# Nanobody variants against a molybdopterin synthase sulfur carrier subunit

The surface covered by the nanobody lay across beta strands and an adjoining loop of the molybdopterin synthase sulfur carrier subunit from Bacteroidota. The strands presented mostly hydrophobic side chains, while the loop offered polar, charged and aromatic ones.

Target sequence: MIQLLFFGITQDIVKQHKIDLKIEKSILVSELKSMLFKQYPALKKFSTFAVAVNEKYATEDTLINDNDVVAIIPPVSGG

Starting nanobody sequence: DVQLVESGGGLVQPGGSLRLSCAASGYVLELANMGWFRQAPGKEREFIGAIGAITGDTFYAISEKGRFTISRDNSKNTLYLQMNSLRPEDTAVYYCAKTRGFRPRSEEEFVYWGQGTLVTVSS

Predicted complex (target, then binder):
């Protein structure tokens, strides 16, 4: 189970601040983003949003493990 | 590893101002819920205020009545406490603290602490 946290416009699109996601194995940030775009197509317009895993900024290749906390941060200057 | 180091404490006259710094390492400060606390000699630790992850929303204990301001500089991974109109009663060790990444809802959620910096307010 991983915890997804949404902020700003991404929170408005998903209509939730927090979503718990069950994963069977570790997934890449890129794989998570693909899943999110499929379920929430409006997020694709903000595809430059940043992803953080456990309070560190991540890349597409960062691995997300069980019990990780993942933040979805909108594309605003200065954060 | 999460590490918090406070600095900027010292001796200041009543009515004076002081800015404390909290240098964070091991995480991105902007992505965490942070707070300031103080402990005067012989007293329990007292909550001053907090700043929320991402949005940077601040809230303060009512006892401070606008004299203290929490801010952060994300490029330096540093949290600040600006203290104005200082009084002898503000003499304490000041600590910065971090939650486990959830919005602060209570003082019990702060689990990472710095070593503290001493502020002495006397003439």
């Amino acid at each position: 189970m991983i915890q997804l946290l949404f902020f700003g416009i991404t929170q408005d699109i998903v209509k939730q601040h927090k979503i718990d996601l069950k994963i069977e194995k570790s997934i890449l940030v890129s794989e998570l983003k693909s899943m999110l775009f499929k379920q929430y197509p409006a997020l694709k317009k903000f595809s430059t949003f940043a992803v953080a895993v456990n309070e560190k900024y991540a890349t597409e290749d960062t691995l997300i493990n069980d019990n990780d906390v993942v933040a979805i941060i909108p594309p605003v200057s200065g954060g | 590893d999460v590490q918090l180091v406070e600095s900027g404490g010292g001796l200041v006259q009543p009515g004076g101002s002081l800015r404390l710094s909290c240098a964070a390492s091991g995480y991105v400060l902007e992505l965490a819920n942070m707070g300031w606390f103080r402990q005067a000699p012989g007293k329990e630790r007292e909550f001053i205020g907090a700043i929320g992850a991402i949005t940077g929303d601040t809230f303060y204990a009512i006892s401070e009545k606008g004299r203290f301001t929490i801010s952060r500089d994300n490029s330096k991974n540093t949290l600040y406490l600006q203290m104005n109109s200082l009084r002898p009663e503000d003499t304490a060790v000041y600590y910065c603290a971090k939650t486990r990444g959830f919005r602060p809802r209570s003082e019990e959620e702060f689990v990472y602490w710095g070593q503290g910096t001493l502020v002495t307010v006397s003439s």

All structures and shifts in binding came from computation, and none was checked by experiment. Each candidate was built on the best design so far, the incumbent, and compared with it.

## CDR1 and the base of CDR3

The first candidate put tryptophan in place of Gly26 and threonine in place of Glu30, both in the binder's CDR1. The starting design could not be placed reliably on the target, so its contacts were unknown. Predicted binding was weaker. This candidate also lacked a dependable placement, leaving the effects of added bulk and lost charge unexplained.

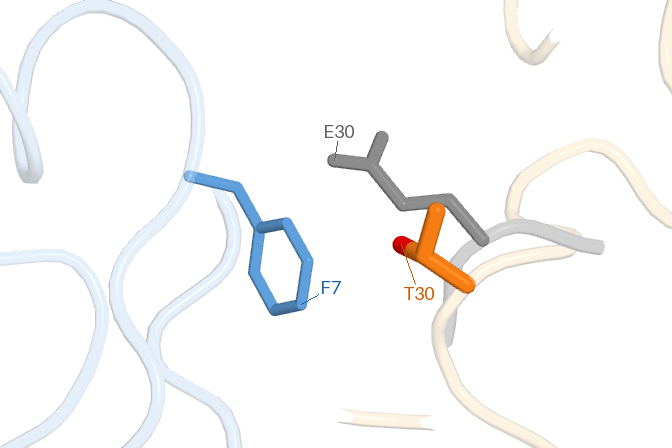
Threonine in place of binder Glu30 near target Phe7, with the old binder laid onto the new pose, the old side chain gray, the new one orange and target residues blue. Only one of the repeated predictions is pictured each time, with dashes for its possible hydrogen bonds; some don't hold up in repeat predictions, and the text doesn't count them.

Next came serine in place of Gly26 and aspartate in place of Leu31, again CDR1 residues without known partners. The pair was expected to reduce affinity. It made the loop more polar, but no settled binding mode emerged to suggest why that mattered.

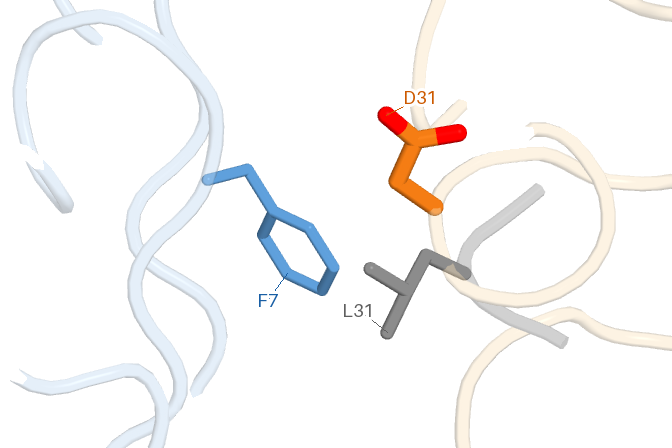
Aspartate in place of binder Leu31 near target Phe7, with the old binder laid onto the new pose.

Histidine in place of Glu30 and glutamate in place of Leu31 moved a negative charge one step along CDR1. Predicted binding weakened, and the placement remained uncertain. Like the previous candidate, this one traded leucine for an acid, a possible cost that neither isolated.

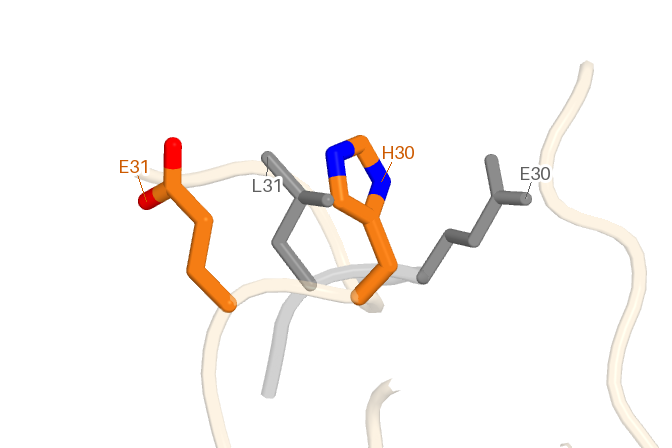
Glutamate in place of binder Leu31 and histidine in place of Glu30, with the old binder laid onto the new pose and no target residue close enough to draw.

The fourth candidate combined isoleucine in place of Val28 in CDR1 with phenylalanine in place of Lys98 at the base of CDR3. These mutations were expected to reduce affinity, so the starting design remained the incumbent. There were no trustworthy contacts to explain the result.

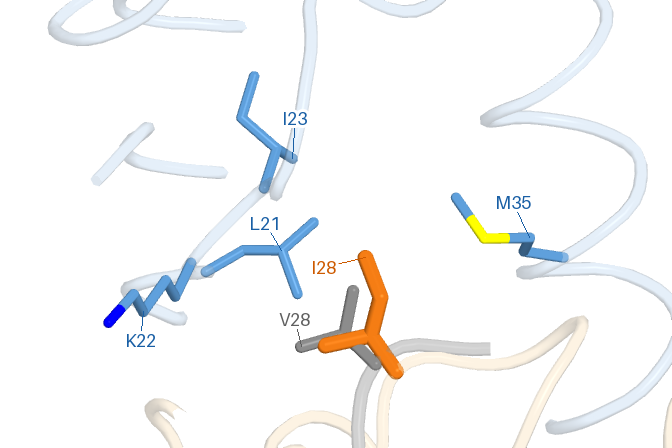
Isoleucine in place of binder Val28 near target Leu21, Lys22, Ile23 and Met35, with the old binder laid onto the new pose.

## CDR2 and the middle of CDR3

Glutamate in place of Thr55 in CDR2 was paired with glycine in place of Phe102 in CDR3, neither old residue having known contacts. Predicted binding was far stronger, and both mutations passed into a new incumbent. The nanobody now had a defined position, its Glu55 grazing target Phe7 and Gly8 and its Gly102 grazing target Gln3 and Leu5. Such light contacts hardly explained the gain. Removing the phenyl ring may have relieved an obstruction or let CDR3 bend, although the glutamate may also have contributed.

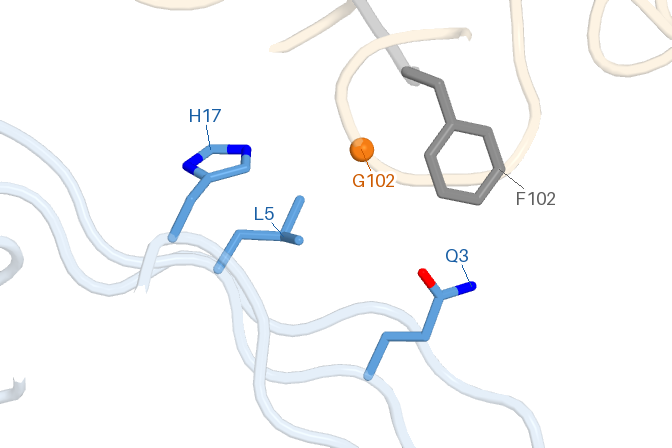
Glycine in place of binder Phe102, with target Gln3, Leu5 and His17.

## Around the target loop

The next candidate carried phenylalanine in place of Leu31 and leucine in place of Gly101. Binder Leu31 had rested against target Glu55, Lys56 and Tyr57, while Gly101 had skimmed target Gln3, Leu5 and Val69. Predicted binding was essentially unchanged, and the incumbent stayed. Phe31 kept the leucine's partners and added target Ala52 and Ile73, and Leu101 met target Asn54 and Glu55. Binder Val28 gained packing against target Glu55, but binder Tyr27 and Ala32 lost theirs, and binder Ala53 left target Phe7. The gains and losses may have cancelled.

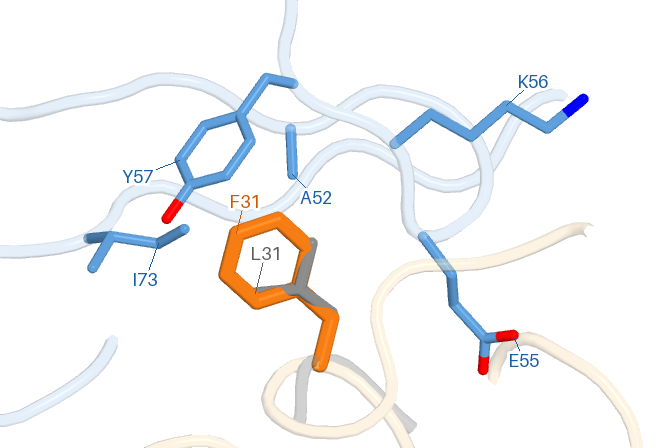
Phenylalanine in place of binder Leu31, with target Ala52, Glu55, Lys56, Tyr57 and Ile73.

Isoleucine in place of Leu31 came with lysine in place of binder Glu55. The leucine had lain on the target loop, and the glutamate had just reached target Phe7 and Gly8. The combination was expected to reduce affinity sharply. No reliable placement survived. Branching nearer the backbone might have spoiled the fit at position 31, or the charge reversal might have unsettled CDR2.

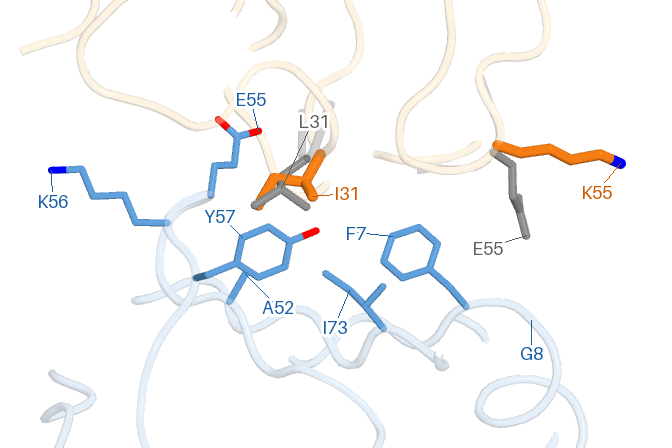
Isoleucine in place of binder Leu31 and lysine in place of binder Glu55, with target residues including Phe7, Gly8, Glu55 and Tyr57.

Another candidate had alanine in place of Val28 and serine in place of Gly102. Binder Val28 had made a backbone-to-backbone hydrogen bond with target Glu55 and leaned on target Tyr57, while Gly102 had brushed target Gln3 and Leu5. Predicted binding was much weaker, and the binding mode became uncertain. Alanine offered less surface for packing, while serine may have crowded a position suited to glycine.

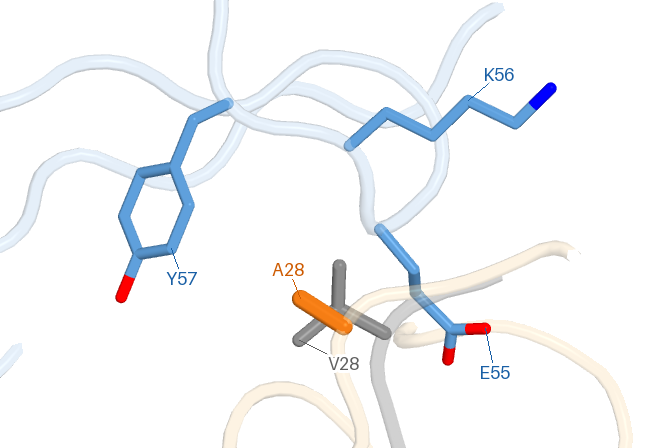
Alanine in place of binder Val28, with target Glu55, Lys56 and Tyr57.

## Charges along CDR3

Isoleucine in place of Arg100 and glutamine in place of Arg103 removed two positive charges from CDR3. The first arginine had lightly touched target Glu55 and Val69, and the second target His17. The mutations were expected to reduce affinity. Ile100 only grazed target Glu55 and Gln103 had no lasting partner, although binder Glu55 gained a hydrogen bond to the backbone of target Gly8. Lost attraction between Arg100 and the target's glutamate was one plausible cost.

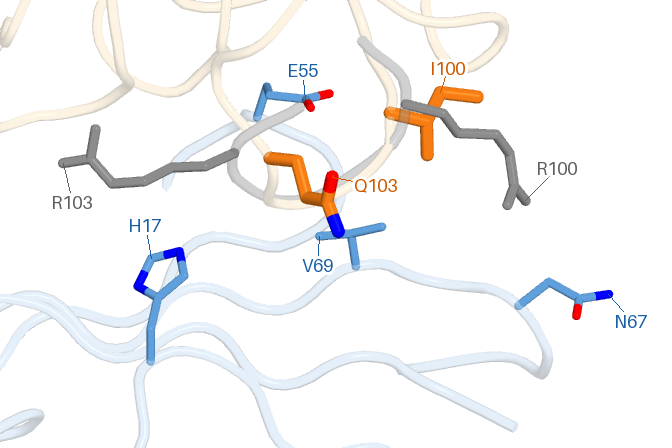
Isoleucine in place of binder Arg100 and glutamine in place of Arg103, with target His17, Glu55, Asn67 and Val69.

Glutamate in place of Gly101 was then joined by tyrosine in place of Arg103. These binder residues had made faint contact with the target's strands and His17, respectively. Predicted binding came out weaker. Tyr103 settled against target His17, and Glu101 against target Asn54, Glu55 and Val69, bringing two negative charges close together. Binder Glu55 again bonded to the backbone of target Gly8, but binder Ala53 and Lys98 lost their respective packing with target Phe7 and Glu55. Repulsion may have outweighed the added contact.

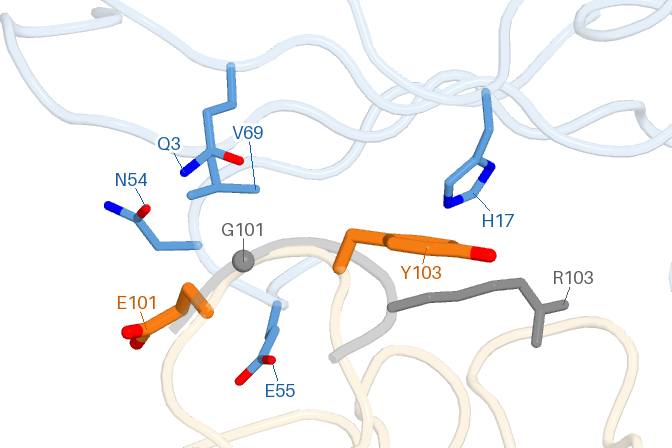
Glutamate in place of binder Gly101 and tyrosine in place of Arg103, with target Gln3, His17, Asn54, Glu55 and Val69.

## Opposite target Tyr57, Val69 and Phe7

The following candidate used tyrosine in place of Val28 and leucine in place of Gly101. The valine had contacted target Glu55 and Tyr57, and the glycine had scarcely reached the strands. This pair was expected to enhance affinity, and the candidate became the incumbent. Tyr28 retained the backbone hydrogen bond and covered target Lys56 as well as Tyr57, while Leu101 lay against target Asn54, Glu55 and Val69. Hydrogen bonds formed from binder Glu30 to target Tyr57 and from binder Glu55 to the backbone of target Gly8, though binder Lys98 lost its packing with target Glu55. Broader coverage without added charge probably helped.

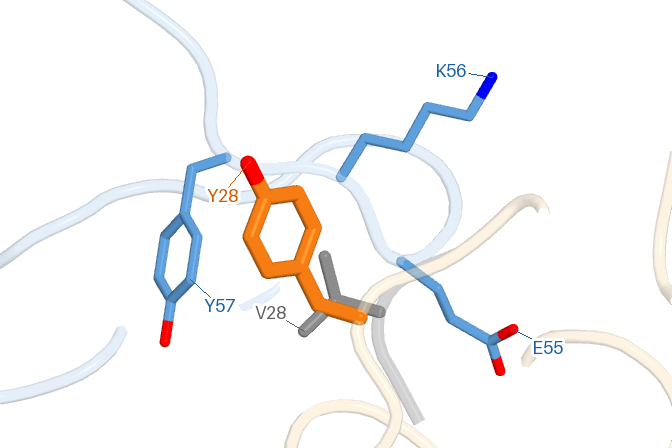
Tyrosine in place of binder Val28, with target Glu55, Lys56 and Tyr57.

Leucine in place of Ala53 accompanied proline in place of Leu101. Binder Ala53 had only brushed target Phe7, whereas Leu101 had covered target Asn54, Glu55 and Val69. Predicted binding was stronger, and both mutations were carried forward. Leu53 now pressed against the Phe7 ring and Pro101 kept its predecessor's partners, although binder Glu55 lost its bond to target Gly8. Fuller hydrophobic contact, a stiffer CDR3 or both could have accounted for the gain.

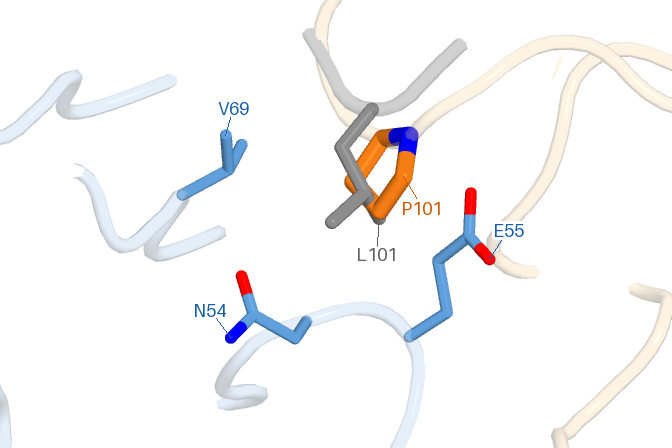
Proline in place of binder Leu101, with target Asn54, Glu55 and Val69.

## CDR3 and the interface rim

Leucine in place of Pro101 was tried with leucine in place of Gly102. The proline had sat against target Asn54, Glu55 and Val69, and the glycine had skimmed target Gln3 and Val69. A large reduction in affinity was expected, and the binder could no longer be placed reliably. Because an earlier incumbent had accommodated Leu101, bulk at position 102 was the likelier cause.

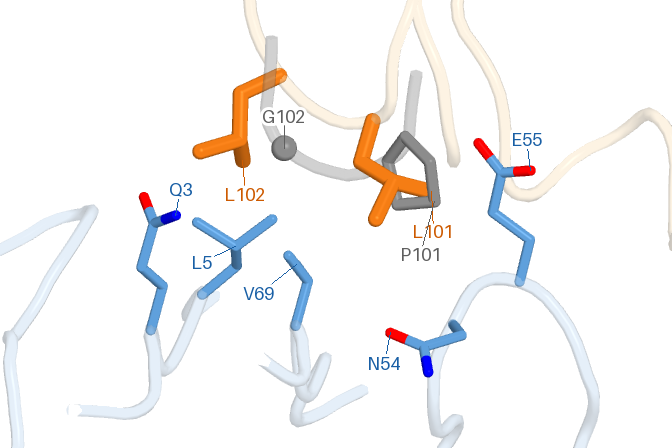
Leucines in place of binder Pro101 and Gly102, with target Gln3, Leu5, Asn54, Glu55 and Val69.

Tryptophan in place of Tyr28 was combined with proline in place of Gly102. The tyrosine had engaged target Glu55, Lys56 and Tyr57, while the glycine had lightly met the strands. Predicted binding was far weaker, with no dependable contacts. The larger ring may have fitted poorly, or proline may have prevented a backbone shape available to glycine.

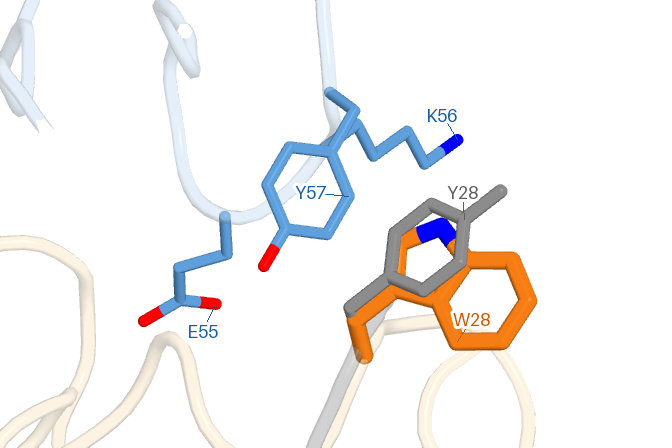
Tryptophan in place of binder Tyr28, with target Glu55, Lys56 and Tyr57.

Glutamate in place of Gly26 and aspartate in place of binder Glu55 altered residues that had grazed target Lys56 and Phe7, respectively. Together they were expected to reduce affinity greatly. The placement became uncertain, and the faint original contacts did not explain why. Lost flexibility in CDR1 and shorter reach in CDR2 were both possible.

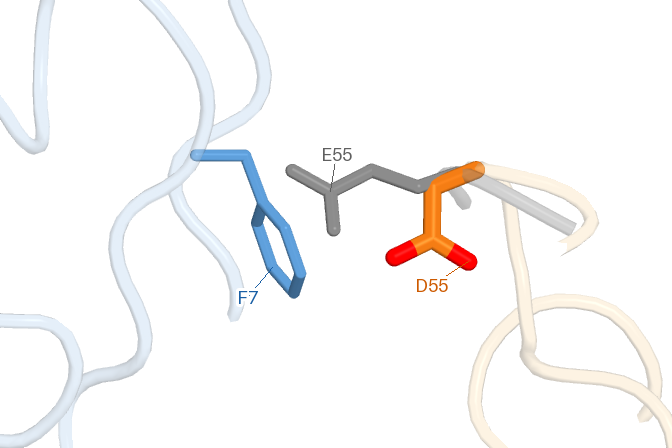
Aspartate in place of binder Glu55 near target Phe7, with the variant laid onto the earlier design's pose.

Glycine in place of Pro101 came with phenylalanine in place of Gly102, restoring the starting CDR3. The proline had bridged the target's loop and Val69, and the glycine had just reached target Gln3 and Val69. Predicted binding was much weaker, and no clear binding mode remained. Gly101 had been compatible with a defined placement before, which again pointed toward position 102, though losing proline may have added to the cost.

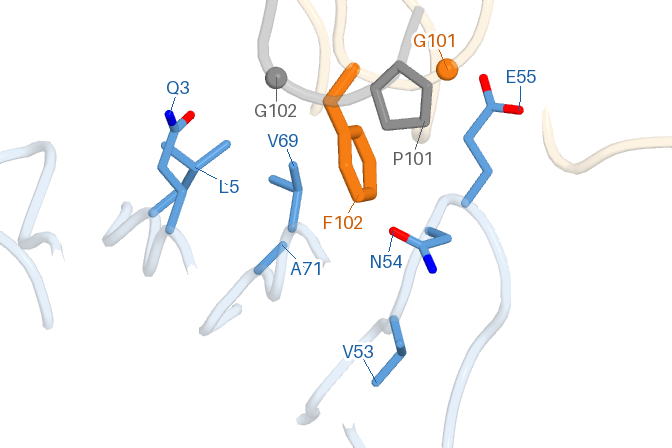
Phenylalanine in place of binder Gly102 and glycine in place of Pro101, with target residues including Gln3, Leu5, Asn54, Glu55 and Val69.

## The whole interface

The best design was the twelfth candidate, which differed from the start by carrying Tyr28, Leu53, Glu55, Pro101 and Gly102. Its predicted binding was far stronger than the start's, and its interface was modelled with moderate confidence.

Final nanobody sequence: DVQLVESGGGLVQPGGSLRLSCAASGYYLELANMGWFRQAPGKEREFIGAIGLIEGDTFYAISEKGRFTISRDNSKNTLYLQMNSLRPEDTAVYYCAKTRPGRPRSEEEFVYWGQGTLVTVSS

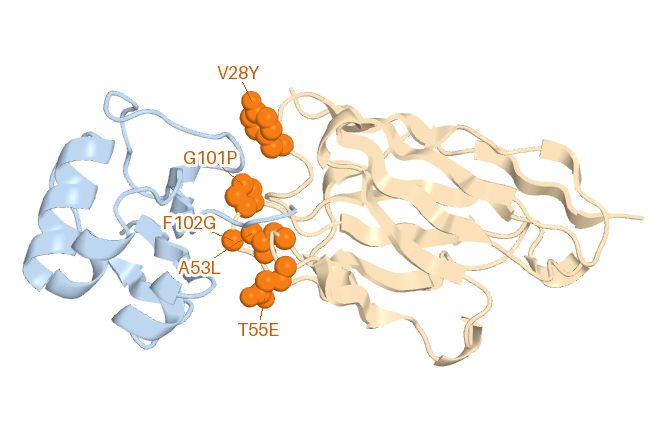
The whole final complex, with the target pale blue, the binder pale orange and side chains that differ from the start as orange spheres.

The predictions favored a binder that surrounded target Glu55, with a backbone hydrogen bond from Tyr28, a salt bridge from positively charged Lys98, and packing from Tyr27, Leu31, Ala32 and Pro101. Aromatic Tyr28 and hydrophobic Leu31 also covered target Lys56 and Tyr57, and binder Glu30 hydrogen-bonded to the latter. On the strands, nonpolar side chains were favored: binder Leu53 and Ile54 against target Phe7, Ile54 against target Ile73, and proline or leucine at binder position 101 against target Val69.

The predictions also favored glycine at binder position 102 and glutamate at binder position 55, despite their sparse contacts, since every design lacking either had an uncertain placement. They disfavored candidates with an acid at binder position 31 or 101, or without the positive charges of CDR3. Because mutations came in pairs, each of these single-position preferences remained an inference.